Biochemist: How does a binder grip a site where greasy helical patches lie among acidic side chains? The target is a phage protein from bacteria: MSDTLFDEAMLREIVANQLSERNPPHTTATLLRLTMKGMSRDEATDYIVCALAAELMAMEADGAPFNLERYQGFLDTLPEMPWADDEE

The starting binder is a nanobody: QVQLVESGGALVQPGGSLRLSCAASGFTVRFSSMRWYRQAPGKEREWVAYIRPLGGRTSYEDSVKGRFTISRDDARNTVYLQMNSLKPEDTAVYYCAKKENPYSSGEDYSWGQGTQVTVSS

Structural biologist: It has to cover nonpolar surface while accommodating negative charge. All structures and binding changes here are computed by a model, not measured. Numbering runs sequentially along each chain, without an antibody scheme.

Biochemist: What happens with R30D and F31N, in CDR1?

Structural biologist: That candidate is predicted to bind far worse, with no reliable placement. Binder R30 had a salt bridge to target D46, despite lying near target R12, and F31 rested against target E8, V49 and C50. Aspartate probably repels D46, while asparagine offers less nonpolar surface.

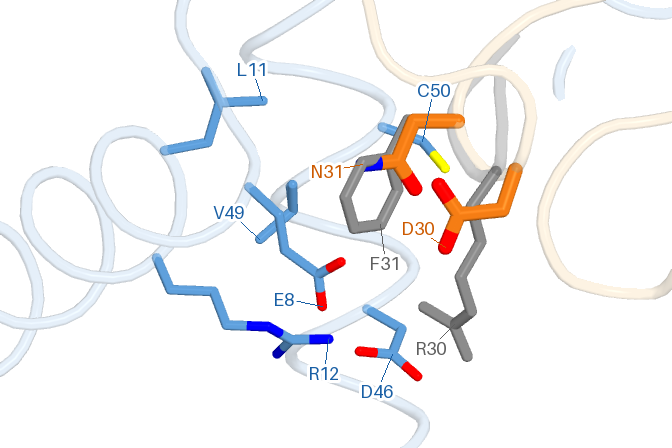
R30D and F31N overlaid on the earlier pose, with old side chains gray, new ones orange, and target residues including R12, D46 and V49 blue. Here and below, any dashes link polar atoms that lie close in one sampled model; only those that persist from model to model count as bonds in the text.

Biochemist: And F31K with N101H?

Structural biologist: A large predicted loss, and the pose is uncertain. Lysine puts a charge where the aromatic ring packed, and histidine may fit poorly where N101, in CDR3, met target A61. Either could be responsible.

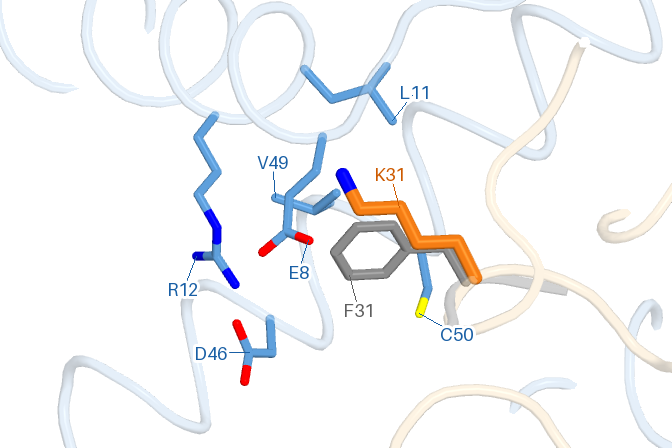
F31K overlaid on the earlier pose, near target E8, V49 and C50.

Biochemist: What about F31H with S33L?

Structural biologist: It scores far below the start and cannot be placed confidently. Histidine is more polar than phenylalanine, and leucine lacks the hydroxyl of S33, which hydrogen-bonded to the backbone of target A84.

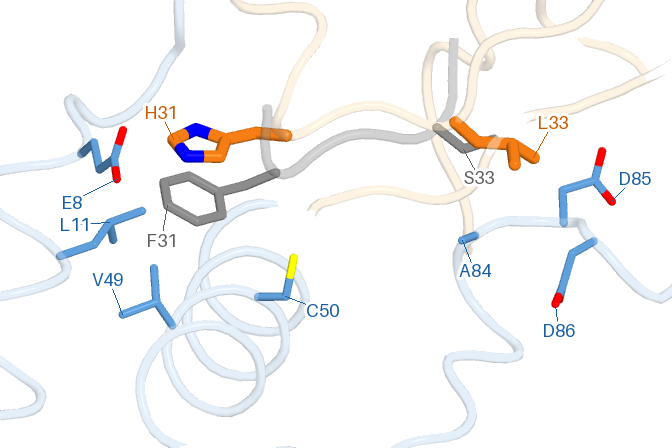
F31H and S33L, with target E8, V49, C50 and A84.

Biochemist: How do F31Y and S33T fare?

Structural biologist: They are predicted to bind better, and this becomes the working design. Y31 retains the ring's packing, reaches target L11 and hydrogen-bonds to target E8, while T33 keeps the bond to A84. Elsewhere, binder N101 gains a hydrogen bond to target D62 and replaces P102 against target A58, and binder R30 no longer lies close to R12. Neither mutation can be credited alone.

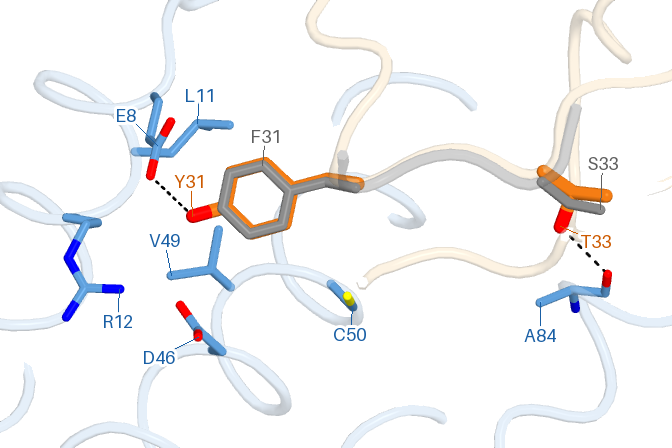
F31Y and S33T, with target E8, L11, V49, C50 and A84.

Biochemist: What do L54F in CDR2 and E100L in CDR3 do?

Structural biologist: The predicted effect is strongly negative, leaving no dependable pose. Binder L54 nestled against target D46, Y47 and C50, where a rigid ring may not fit. E100 only grazed target M57 and A61, though its replacement could also matter.

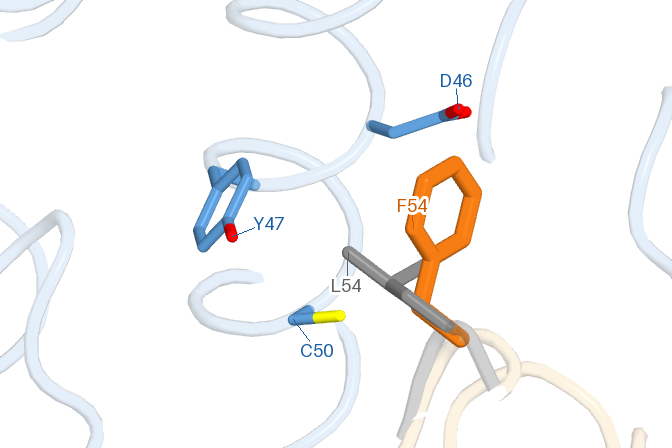
L54F overlaid on the earlier pose, beside target D46, Y47 and C50.

Biochemist: And Y31H with L54W?

Structural biologist: This scores far below the working design. Its placement is unresolved, but histidine probably cannot reproduce tyrosine's packing and its reach to target E8, while tryptophan may crowd the helix that leucine touched.

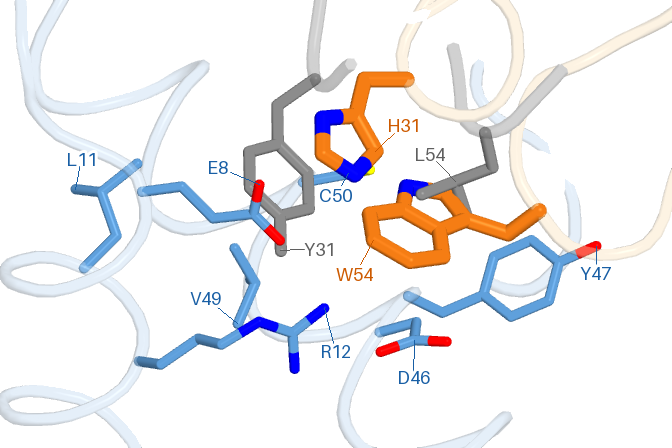
Y31H and L54W, with target E8, L11, Y47 and C50.

Biochemist: Y31L with L54Y?

Structural biologist: Another large predicted loss, without a trustworthy pose. Both original side chains contacted target C50, and swapping them preserves composition, so the location of each shape seems to matter more than overall hydrophobicity.

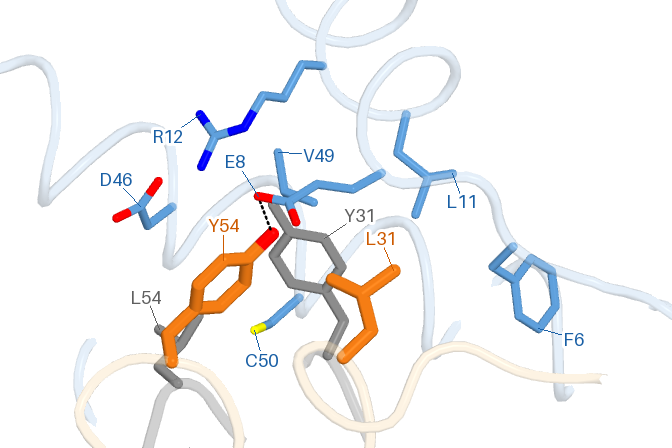
Y31L and L54Y, with target E8, D46, V49 and C50.

Biochemist: What about L54G and R57N, both in CDR2?

Structural biologist: The candidate is predicted to bind far worse, and its position is unclear. Glycine removes the side chain that covered target D46, Y47 and C50. That seems the likelier cost, since binder R57 only brushed target D85.

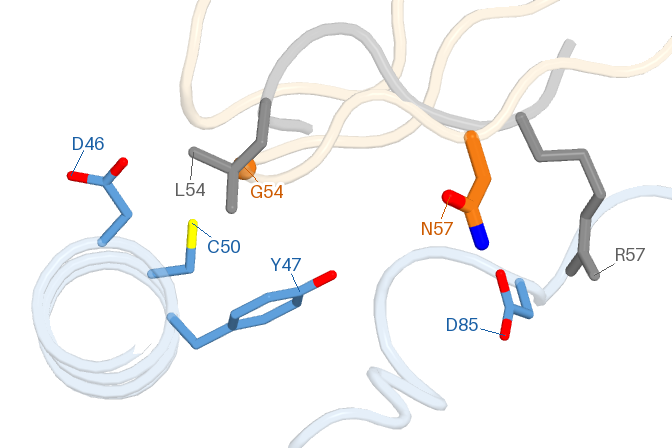
L54G and R57N, with target D46, Y47, C50 and D85.

Biochemist: What does Y103A do in CDR3?

Structural biologist: It gives a predicted gain and is carried forward. Tyrosine lay against target R70 and F74, whereas alanine touches only R70. The contacts don't explain the improvement; perhaps the ring fitted awkwardly.

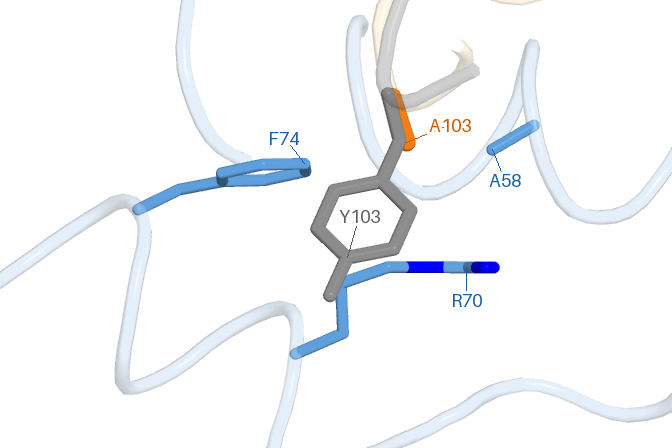
Y103A, with target A58, R70 and F74.

Biochemist: And T33M with P102M?

Structural biologist: The predicted effect is strongly negative. M33 touches target A84 and D86 but loses the backbone hydrogen bond. M102 keeps proline's contacts with target A54 and W83, but not M57. The binder shifts, perhaps to accommodate the longer chains, and its T28 and P53 lose hold of target E8 and M81, respectively.

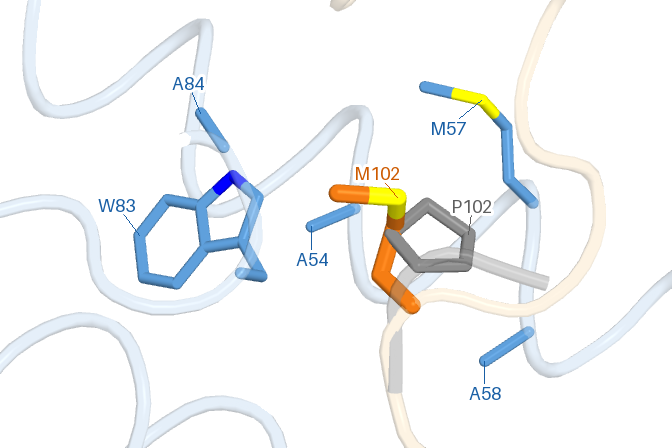
P102M, with target A54, M57 and W83.

Biochemist: How about G55K with E100K?

Structural biologist: That scores above the working design and replaces it. K55, in CDR2, forms a salt bridge to target E43, where glycine had no stable contact. K100, like the glutamate, only skims target M57 and A61, but the charge reversal may suit this acidic target. Binder K98 loses its contact with M57.

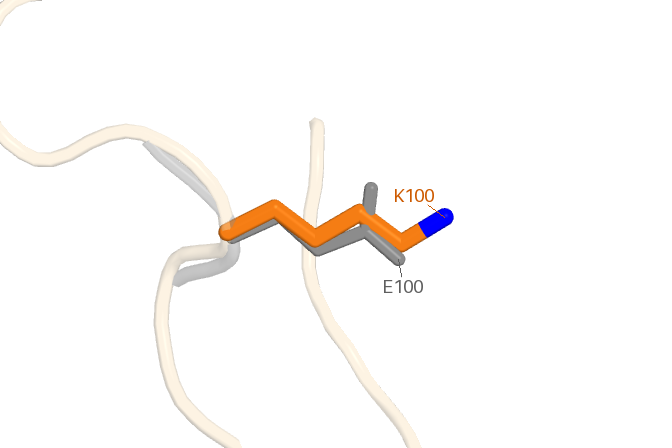
E100K, with no target residue near enough to draw.

Biochemist: T28S with P102A?

Structural biologist: This pair is predicted to bind worse. In CDR1, S28 touches target D7 and E8 but lacks threonine's hydrogen bond to the E8 backbone. The smaller A102 keeps target A54 and W83 and loses M57. Binder Y31 also gives up its hydrogen bond to E8, though it gains contact with target D46.

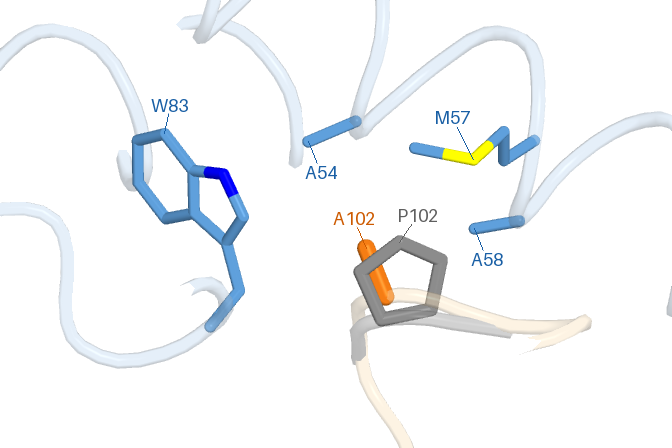
P102A, with target A54, M57 and W83.

Biochemist: What comes of R35L with K99F?

Structural biologist: A large predicted loss. Binder R35 formed a salt bridge with target D86, which leucine hardly reaches. K99 had no persistent contact in the working design, and F99 now lies against target A84 and D85. That packing apparently cannot repay the removal of two positive charges.

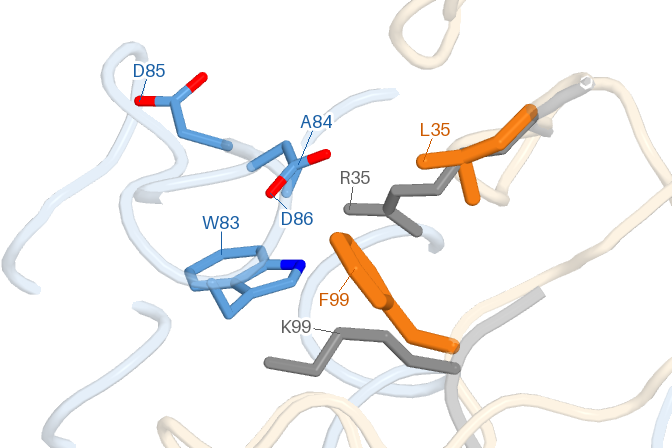
R35L and K99F, with target W83, A84, D85 and D86.

Biochemist: And S32F with G106D?

Structural biologist: Predicted binding is essentially unchanged, so neither is kept. S32 scarcely met target M57, whereas F32 packs against it and target F6 and A53. Binder position 106 stays unengaged. Other contacts appear, but Y31 loses target L11, so gains and costs may cancel.

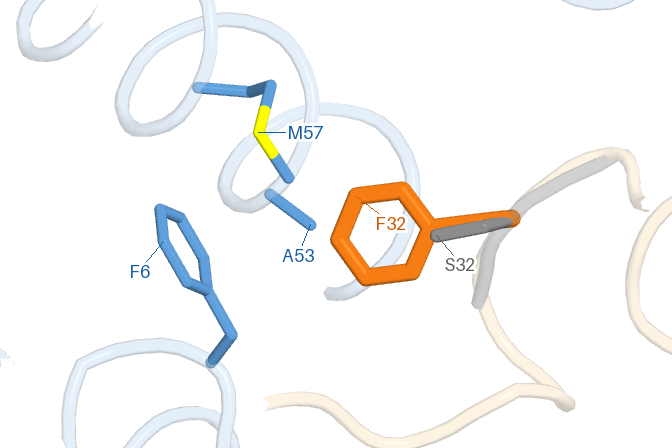
S32F, with target F6, A53 and M57.

Biochemist: What about R30E with T33N?

Structural biologist: It scores far below the working design and adopts a different pose. The salt bridge to target D46 and the hydrogen bond to target A84 both disappear. E30 finds no lasting partner, and N33 merely grazes target Y47. As with R30D, charge repulsion is plausible.

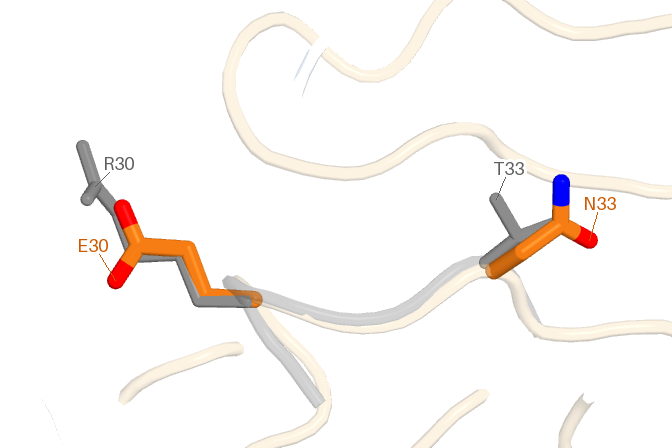
R30E and T33N, with the old binder overlaid on the new pose and no target residue near enough to draw.

Biochemist: R57S with S105P?

Structural biologist: The predicted effect is about neutral, and the working design stays. Neither binder position engages the target consistently before or after, which probably explains the tolerance.

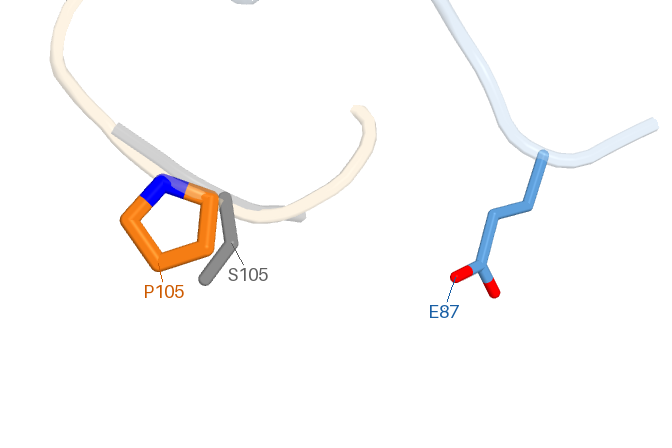
S105P, with target E87.

Biochemist: And T33S with K55G?

Structural biologist: These reversions score about level and are not adopted. S33 touches target A84 without the hydrogen bond, and the salt bridge to target E43 goes. Possibly in compensation, binder Y50 and R52 hydrogen-bond to the backbones of target A84 and P79, and K98 regains target M57. This hints that Y31 and K100 mattered more in their respective pairs, without proving it.

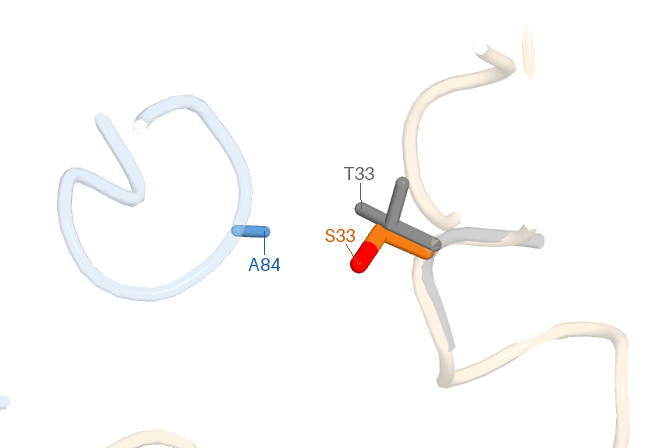
T33S, with target A84.

Biochemist: Which design comes out best overall?

Structural biologist: The one carrying F31Y, S33T, G55K, E100K and Y103A. It is predicted to bind far better than the start, with a confidently modelled interface. Its sequence is: QVQLVESGGALVQPGGSLRLSCAASGFTVRYSTMRWYRQAPGKEREWVAYIRPLKGRTSYEDSVKGRFTISRDDARNTVYLQMNSLKPEDTAVYYCAKKKNPASSGEDYSWGQGTQVTVSS

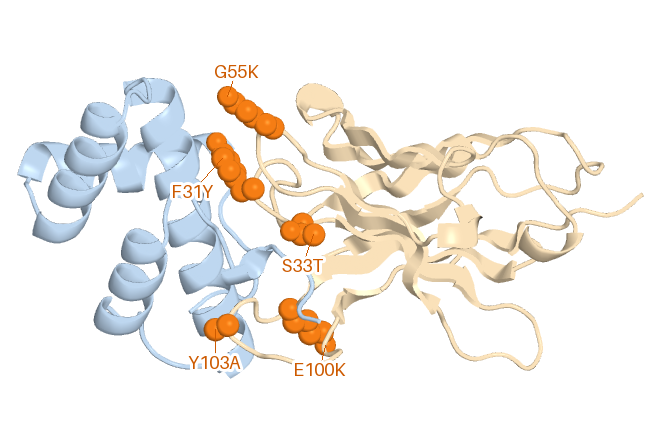
The final complex, with the target pale blue, the binder pale orange and side chains that differ from the start as orange spheres.

Biochemist: So what does this target want from a binder?

Structural biologist: The predictions favor closely fitted packing surrounded by positive charge. On the binder, that means tyrosine at 31 for target E8, L11, V49 and C50, leucine at 54 for target D46, Y47 and C50, proline at 102 for target A54, M57 and W83, and a small alanine at 103.

Around that core, binder R30, R35, R52 and K55 pair with target D46, D86, D85 and E43, respectively, although K55 appears dispensable and R52 is never varied. Threonines at 28 and 33 hydrogen-bond to the target backbone, with serine apparently acceptable at 33, and binder N101 bonds to target D62.

The predictions argue against acids at 30, replacing tyrosine at 31 with smaller or charged residues, rings or glycine at 54, larger residues at 33, and giving up R35 or P102. Those warnings all come from paired mutations, so the blame on any single position remains an inference.